The target is a nucleoside 2-deoxyribosyltransferase-like protein from an unclassified Dolichocephalovirinae virus.

Target sequence: MRRKTLHVTPPKRVERPEDDRRPSIFLAGTIDMGLSQDWQAIARRSLEGAASVIYNPRRPDWDSSWEQRLDNMEFREQVNWEMDMIQASDLVFIHFEGDSKSPITLGELYWMLATRPEQVVVSCAPQFWRRGNVEVMCDRIGVPLHTDLYDALDHLHSRL

Starting minibinder: MTKEELKEEIYEEFQEYYEMMMEFLEEAADSGDSDEIDERLDRFMDEFDEFFLEKFEELEKAN

The two are predicted to dock like this:
Amino acid sequence: MRRKTLHVTPPKRVERPEDDRRPSIFLAGTIDMGLSQDWQAIARRSLEGAASVIYNPRRPDWDSSWEQRLDNMEFREQVNWEMDMIQASDLVFIHFEGDSKSPITLGELYWMLATRPEQVVVSCAPQFWRRGNVEVMCDRIGVPLHTDLYDALDHLHSRL
Amino acid sequence: MTKEELKEEIYEEFQEYYEMMMEFLEEAADSGDSDEIDERLDRFMDEFDEFFLEKFEELEKAN
């Protein structure tokens, strides 16, 4: 029987099924409020069948306009969802697009480097505005830093 | 303090980082001066870098 990967987006909270030995994976990184390349879709297609659950914080109905965004409660629930699902995940894949600032993702990276360095794979475009800082932090902990999304996905697959 | 206790403190301090960052992003959205926003964000992130470098060192020394 072919077992599909569960794709989970906010606000759904799903744990890896106990009878599925494949790892659950959180896709942390540039959302760019829905305007950037949908790298999460690329990762999702790459990981189909190999992961039990993919937690994807990017959703097509998310309003990125500050004047038109949902109230602070829904934004706070999004952030809390991300923190909870990162903690529930077996592996965290972190990707920074070159044309983004991604301060929330930077915090998530540092949190993972401090607490779960063996469960994180990091990809960062060379044009990312704090690329040098990401390099220093990853190097300090000994976590490899990939420049290309597809190379990072290959490395993630080797960990499965 | 044990490594596990220190990791829990790091998680709690990271939650406070989210709160501060959310407030900063809301102010930035209202501002409209992109150069000033970028400079303030750089300073914010530099302080956060320093915080985590200290935590990495504490983790290396913890039991």

All complexes here are computed models, so every binding outcome is a prediction rather than a measurement.

## Design 1: positions 15 and 49

The binder's first helix changes glutamine 15 to isoleucine, and its second aspartate 49 to glutamate. Gln15 rests against the target's Met83, while Asp49 hydrogen-bonds to target Tyr110 and Asn133 and forms a salt bridge with Arg130. Predicted binding is essentially unchanged, so the starting sequence stays. Ile15 only grazes Met83, and Glu49 keeps all three partners, suggesting room for a longer acid.

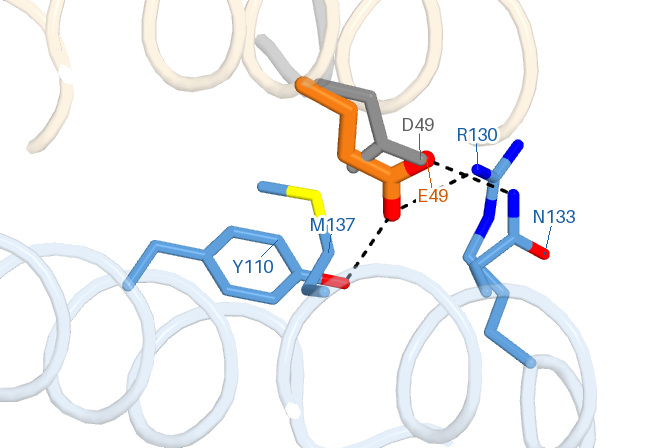
Aspartate 49 to glutamate, with the old side chain gray, the new one orange and target Tyr110, Arg130 and Asn133 blue. Each close-up shows one of several predicted models, with close polar atoms joined by dashes; the text counts only contacts that most of the models share.

## Design 2: positions 38 and 60

Aspartate 38 to glutamate and glutamate 60 to leucine alter second-helix acids that pair with the target's Lys101 and Arg140, respectively. Predicted affinity falls. Glu38 touches Lys101 without a salt bridge, and Leu60 hardly reaches Arg140. Losing both charge pairs may be the cost, although binder Glu57 picks up Arg140.

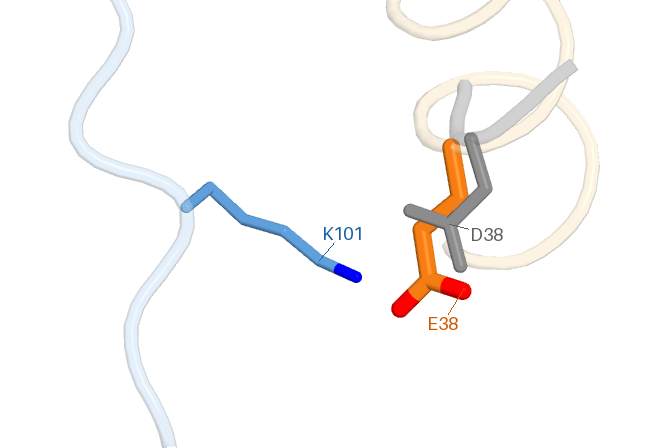
Aspartate 38 to glutamate, beside target Lys101.

## Design 3: positions 18, 21 and 53

The changes are tyrosine 18 to arginine, methionine 21 to lysine and leucine 53 to alanine. Tyr18 lies against target Val79, Met83 and Ile104 and hydrogen-bonds to Glu108. Met21 covers target Pro103 and Ile104, and Leu53 meets Met137. Predicted binding is sharply reduced. Arg18 forms salt bridges with target Glu82 and Glu108, but Lys21 brings charge onto a nonpolar patch and Ala53 loses Met137. Either could outweigh the new pairs.

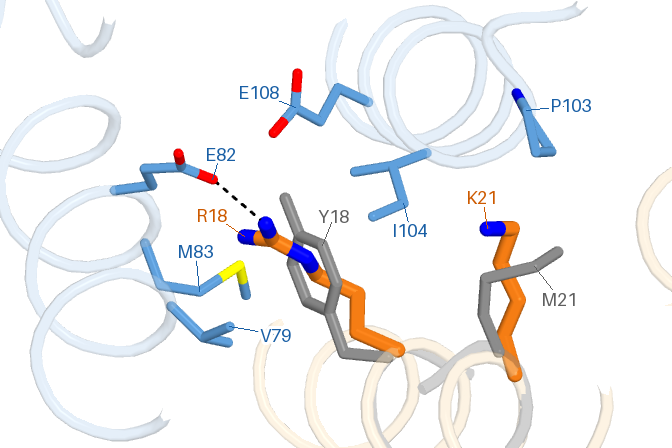
Tyrosine 18 to arginine and methionine 21 to lysine, near target Glu82, Pro103, Ile104 and Glu108.

## Design 4: positions 45 and 57

The second helix takes methionine 45 to lysine and glutamate 57 to aspartate. Met45 nestles among target Pro103, Leu106, Trp129 and Arg130, whereas Glu57 only brushes Arg140. The pair is computed to be strongly unfavorable. The binder can no longer be placed reliably, leaving no new contacts to interpret. I suspect Lys45, which would put a positive charge in a largely greasy site beside an arginine.

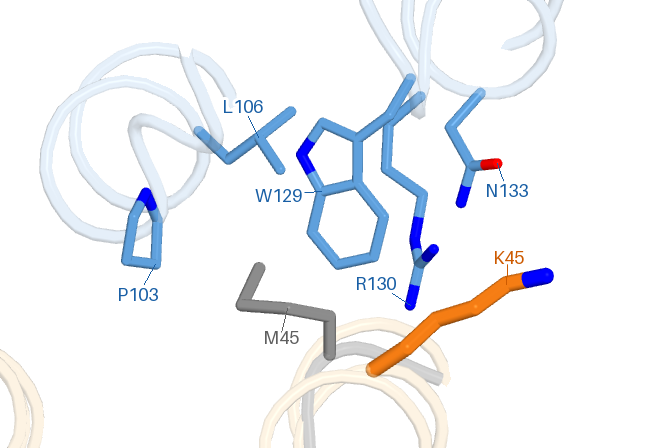
Methionine 45 to lysine, with target Pro103, Leu106, Trp129 and Arg130.

## Design 5: positions 18, 29 and 60

Tyrosine 18 to arginine returns, now with alanine 29 to lysine and glutamate 60 to aspartate. Tyr18 spans target Val79, Met83, Ile104 and Glu108, Ala29 has no regular partner, and Glu60 pairs with target Arg140. Predicted affinity rises, making this the best design so far, and all three changes carry forward.

Arg18 lies along target Val79 and Met83 and hydrogen-bonds to Asn80. Lys29 reaches the backbone of Leu70 in a target loop, while Asp60 makes no lasting contact. Extending the interface to that loop may help, though no change is isolated. Arginine's presence here also points suspicion in design 3 toward Lys21 or Ala53.

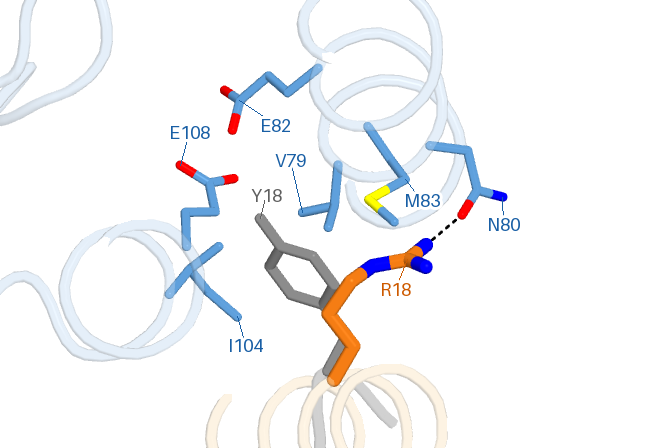
Tyrosine 18 to arginine, near target Val79, Asn80 and Met83.

## Design 6: positions 10 and 49

Next come isoleucine 10 to serine and aspartate 49 to serine. Ile10 sits against target Ala114, and Asp49 links Tyr110, Arg130 and Asn133 on the target. Predicted affinity drops steeply. Ser10 scarcely touches the target, and Ser49 retains only the Asn133 hydrogen bond. Serine seems too short for either job, and it has no charge to offer Arg130.

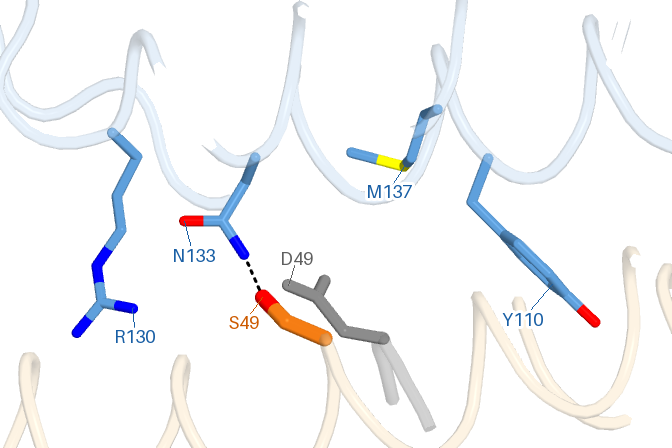
Aspartate 49 to serine, with target Tyr110, Arg130 and Asn133.

## Design 7: positions 11, 53 and 56

This design combines tyrosine 11 to isoleucine, leucine 53 to valine and phenylalanine 56 to tyrosine. Tyr11 contacts target Met83 and Trp111, Leu53 contacts Met137, and Phe56 fits among Leu113, Ala114, Met137, Arg140 and Ile141. Predicted binding is greatly reduced. Ile11 keeps only Trp111, and Val53 still meets Met137. Tyr56 hydrogen-bonds to the Arg140 backbone but leaves Leu113, Ala114 and Met137, so its hydroxyl may draw the ring out of a nonpolar pocket.

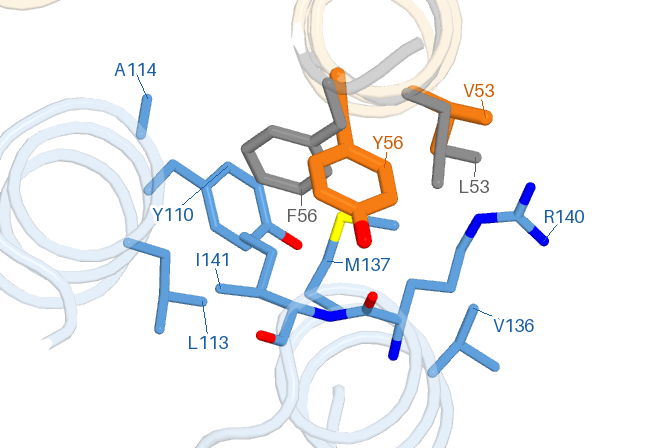
Phenylalanine 56 to tyrosine and leucine 53 to valine, near target Leu113, Met137, Arg140 and Ile141.

## Design 8: positions 25 and 29

The first helix takes leucine 25 to methionine and lysine 29 to arginine. Leu25 touches target Phe75, Pro103 and Ile104, and Lys29 bonds to the Leu70 backbone. Predicted affinity holds about level, and design 5 remains the best design so far. Met25 keeps only Phe75, and Arg29 skims target Asp71 and Asn72. The lost contacts may be dispensable, or offset as binder Tyr11 regains a hydrogen bond to target Gln87.

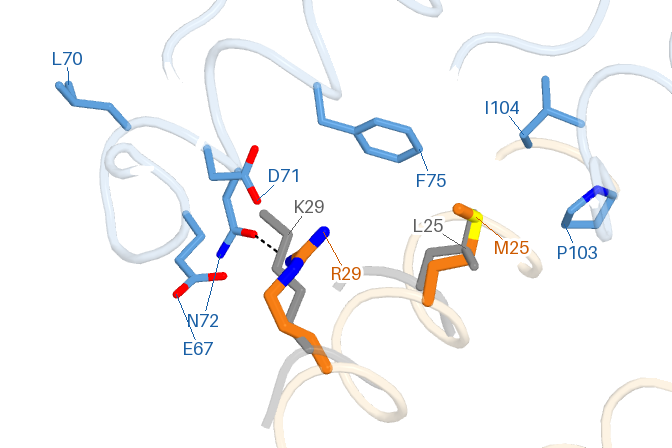
Leucine 25 to methionine and lysine 29 to arginine, near target Leu70, Asn72 and Phe75.

## Design 9: positions 42, 56 and 59

The changes are aspartate 42 to serine, phenylalanine 56 to valine and leucine 59 to phenylalanine. Asp42 pairs with target Arg130, Phe56 fills the pocket between Leu113 and Ile141, and Leu59 touches Ala114. Together they are computed to be highly unfavorable. Ser42 loses the salt bridge, Val56 reaches only Ile141, and Phe59 finds no consistent partner. The losses probably add up along the second helix.

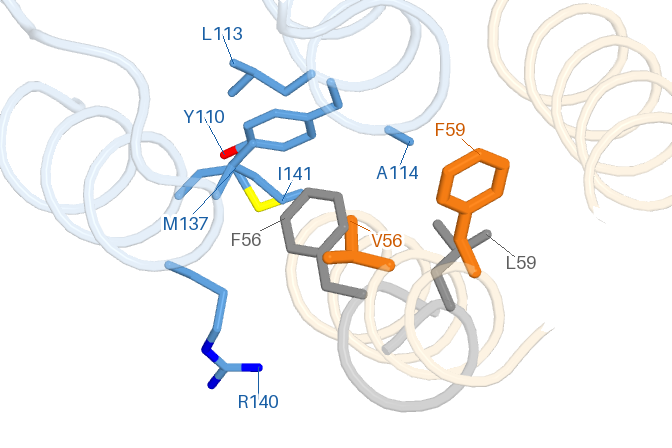
Phenylalanine 56 to valine and leucine 59 to phenylalanine, with target Leu113, Ala114 and Ile141.

## Design 10: positions 14 and 18

Phenylalanine 14 to tyrosine and arginine 18 to glutamine alter neighboring turns of the first helix. Phe14 lies among target Met83, Gly107, Glu108 and Trp111, while Arg18 contacts Val79, Asn80 and Met83. Predicted binding is improved, and both changes are kept in the new best design so far.

Tyr14 preserves the ring's contacts, Gln18 hydrogen-bonds to the backbone of target Ile104, and binder Tyr11 recovers its bond to target Gln87. Neutral polar groups may suit this partly polar surface, but the two changes cannot be credited separately.

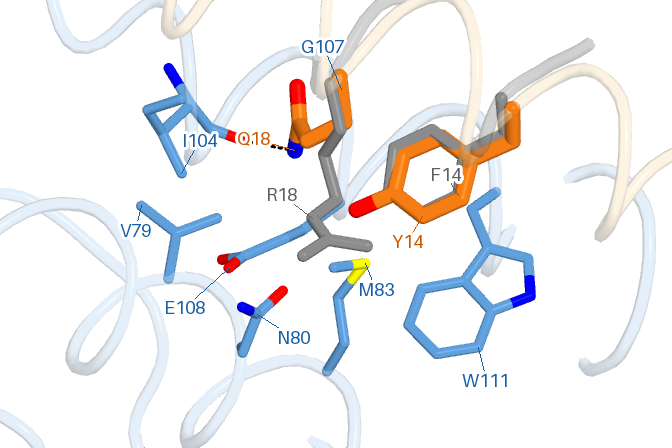
Phenylalanine 14 to tyrosine and arginine 18 to glutamine, near target Met83, Ile104, Glu108 and Trp111.

## Design 11: positions 10, 15 and 25

Here the first helix has isoleucine 10 to alanine, glutamine 15 to isoleucine and leucine 25 to phenylalanine. Ile10 meets target Ala114, Gln15 grazes Met83, and Leu25 covers Phe75, Pro103 and Ile104. Predicted affinity falls. Ile15 gains contact with Met83, but Ala10 nearly loses Ala114, and both Phe25 and binder Gln18 let go of Ile104. The larger ring may disturb the helix's seating.

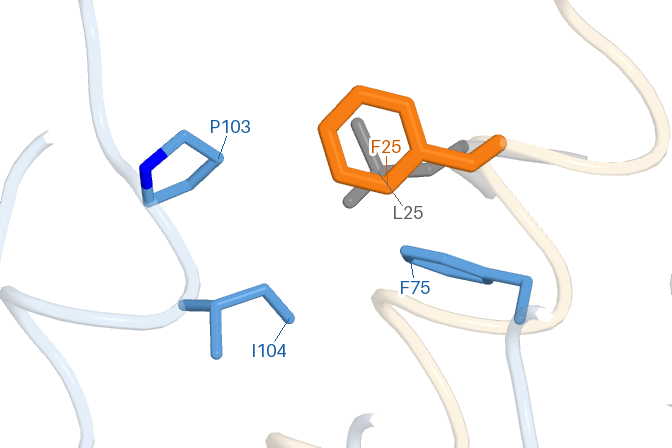
Leucine 25 to phenylalanine, with target Phe75, Pro103 and Ile104.

## Design 12: positions 25, 37 and 53

Leucine 25 to phenylalanine is joined by isoleucine 37 to serine and leucine 53 to glycine. Leu25 occupies the target's Phe75 patch, Ile37 has no stable target contact, and Leu53 leans on target Met137. Predicted binding is reduced by a wide margin. Phe25 keeps all of leucine's partners this time, and Ser37 stays clear of the target. Gly53 is the likelier cause, since it nearly abandons Met137 and glycine tends to destabilize helices.

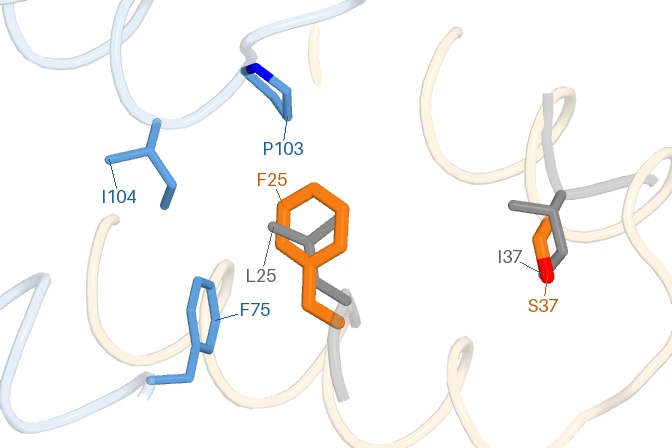
Leucine 25 to phenylalanine and isoleucine 37 to serine, shown with target Phe75, Pro103 and Ile104.

## Design 13: positions 10 and 25

Isoleucine 10 to alanine and leucine 25 to phenylalanine now appear on their own, replacing side chains that touch target Ala114 and the Phe75, Pro103 and Ile104 patch, respectively. The pair is computed to be unfavorable. Ala10 shifts to target Tyr110, Phe25 loses Ile104, and binder Phe52 loses target Trp111. Design 11's decline therefore need not involve Ile15, though either remaining change could be responsible.

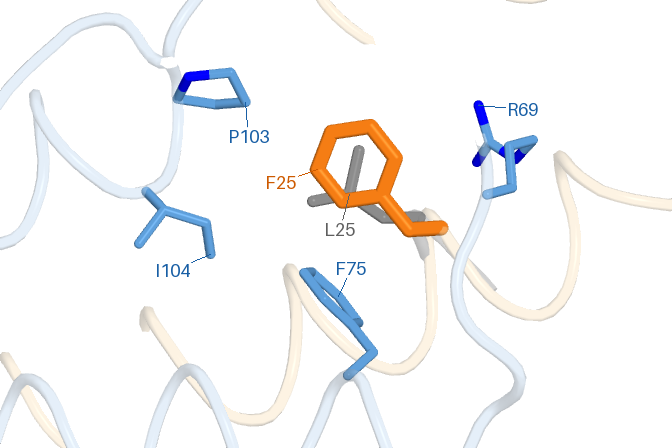
Leucine 25 to phenylalanine, near target Arg69, Phe75, Pro103 and Ile104.

## Design 14: positions 18 and 45

The changes are glutamine 18 to tyrosine and methionine 45 to glutamate. Gln18 bonds to the target's Ile104 backbone, and Met45 lies against Leu106, Trp129 and Arg130. Predicted affinity falls a long way. Tyr18 touches only target Val79, while Glu45 loses Leu106 and forms no salt bridge with Arg130. Taken with design 4, this suggests that position 45 disfavors either charge, although reverting position 18 may contribute.

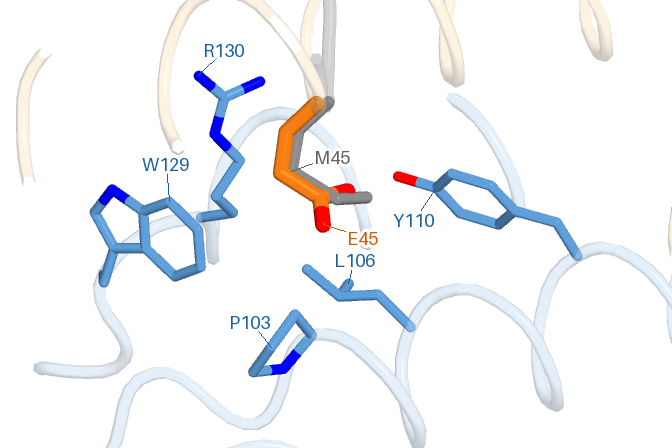
Methionine 45 to glutamate, beside target Leu106, Trp129 and Arg130.

## Design 15: positions 22, 49 and 56

This design makes methionine 22 to tryptophan, aspartate 49 to glutamine and phenylalanine 56 to leucine. Met22 contacts target Phe75, Arg76 and Val79, Asp49 bridges Tyr110, Arg130 and Asn133, and Phe56 occupies the pocket by Ile141. Predicted binding is reduced. Trp22 adds target Gln68 and Ile104 but loses Arg76. Gln49 keeps its hydrogen bonds without the salt bridge, and Leu56 retains only Ile141. Those second-helix losses plausibly outweigh tryptophan's reach.

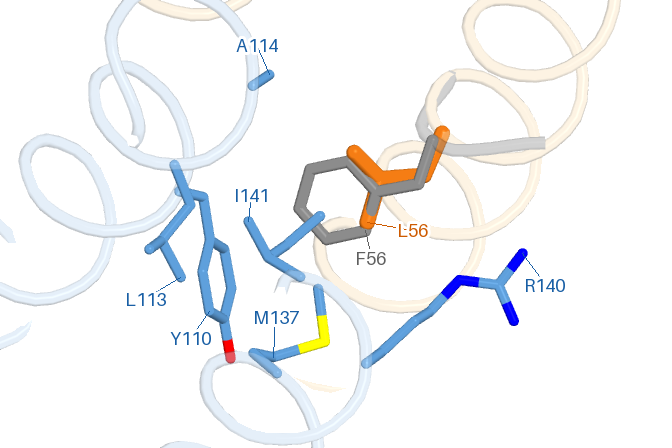
Phenylalanine 56 to leucine, with target Leu113, Ala114, Met137 and Ile141.

## Design 16: positions 41 and 53

The second helix takes leucine 41 to serine and leucine 53 to methionine. Leu41 touches target Lys101, Pro103 and Trp129, and Leu53 touches Met137. The combination is computed to be very unfavorable. Met53 keeps Met137 and adds target Arg140, whereas Ser41 holds only Trp129. Lost nonpolar cover at position 41 is the more visible explanation.

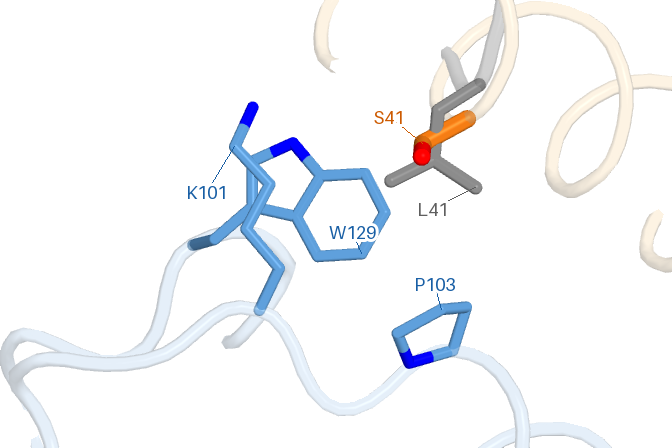
Leucine 41 to serine, near target Lys101, Pro103 and Trp129.

## Design 17: positions 11 and 53

Tyrosine 11 to proline accompanies leucine 53 to valine. Tyr11 hydrogen-bonds to target Gln87 and rests on Trp111, and Leu53 meets target Met137. Predicted affinity drops markedly. Both new residues all but lose their partners, and binder Lys7 loses its bond to the target's Thr115 backbone. Proline lacks the amide hydrogen a helix needs, so it may distort this stretch. Valine, shared with design 7, is also suspect.

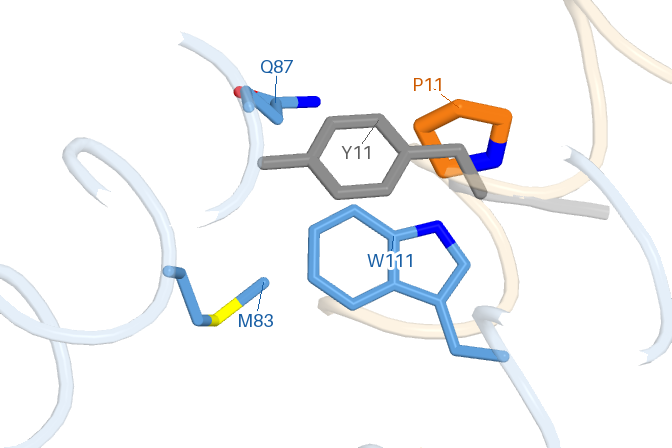
Tyrosine 11 to proline, beside target Gln87 and Trp111.

## Design 18: positions 11 and 39

The changes are tyrosine 11 to threonine and glutamate 39 to arginine. Tyr11 contacts target Gln87 and Trp111, while Glu39 has no regular partner on the target. Predicted binding is about unchanged, and neither change is kept. Arg39 remains unengaged, and Thr11 both touches and hydrogen-bonds to Trp111. A smaller polar residue can apparently stand in for the ring.

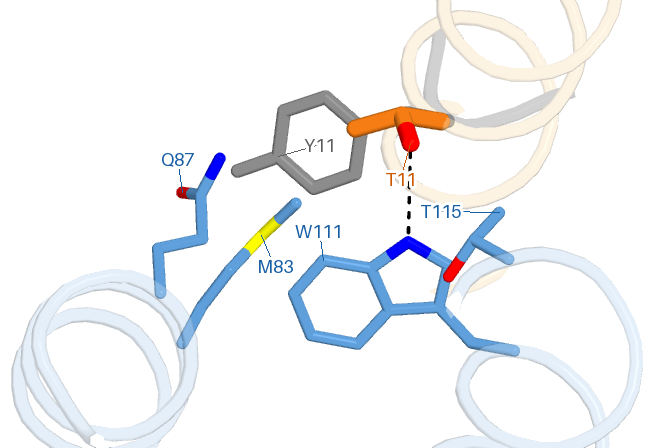
Tyrosine 11 to threonine, with target Gln87 and Trp111.

## The resulting binder

Design 10 is the best overall, with a confidently modeled interface and predicted binding greatly improved over the start. Its net changes are phenylalanine 14 to tyrosine, tyrosine 18 to glutamine, alanine 29 to lysine and glutamate 60 to aspartate. In this model, Lys29 also hydrogen-bonds to target Asn72, and Asp60 pairs with target Arg140.

Final sequence: MTKEELKEEIYEEYQEYQEMMMEFLEEAKDSGDSDEIDERLDRFMDEFDEFFLEKFEELDKAN

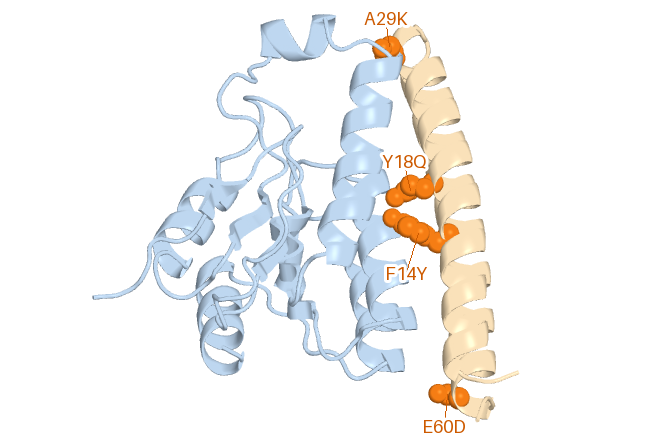
The whole final complex, with the target pale blue, the binder pale orange and side chains that differ from the start as orange spheres.

## What this target wants

The predictions favor a nonpolar strip along both binder helices, though changes were always tested in groups. On the first helix, Ile10 meets target Ala114, aromatic Tyr14 meets Met83 and Trp111, and Met21, Met22 and Leu25 cover the region around Phe75, Pro103 and Ile104. On the second, Leu41 and Met45 lie against target Trp129, Leu53 meets Met137, and Phe56 fills the pocket by Leu113 and Ile141.

Around that strip, the models favor glutamine at 18 and a long basic residue at 29. They also favor acids facing the target's basic residues: position 38 for Lys101, 42, 46 and 49 for Arg130, and 60 for Arg140. Positions 11, 15 and 39 look more permissive.

The predictions argue against charge at 45, and more tentatively at 21, against shrinking 10 or 41, and against neutralizing 49. They also disfavor replacing Leu53 or Phe56, phenylalanine at 25, and proline or glycine within the helices.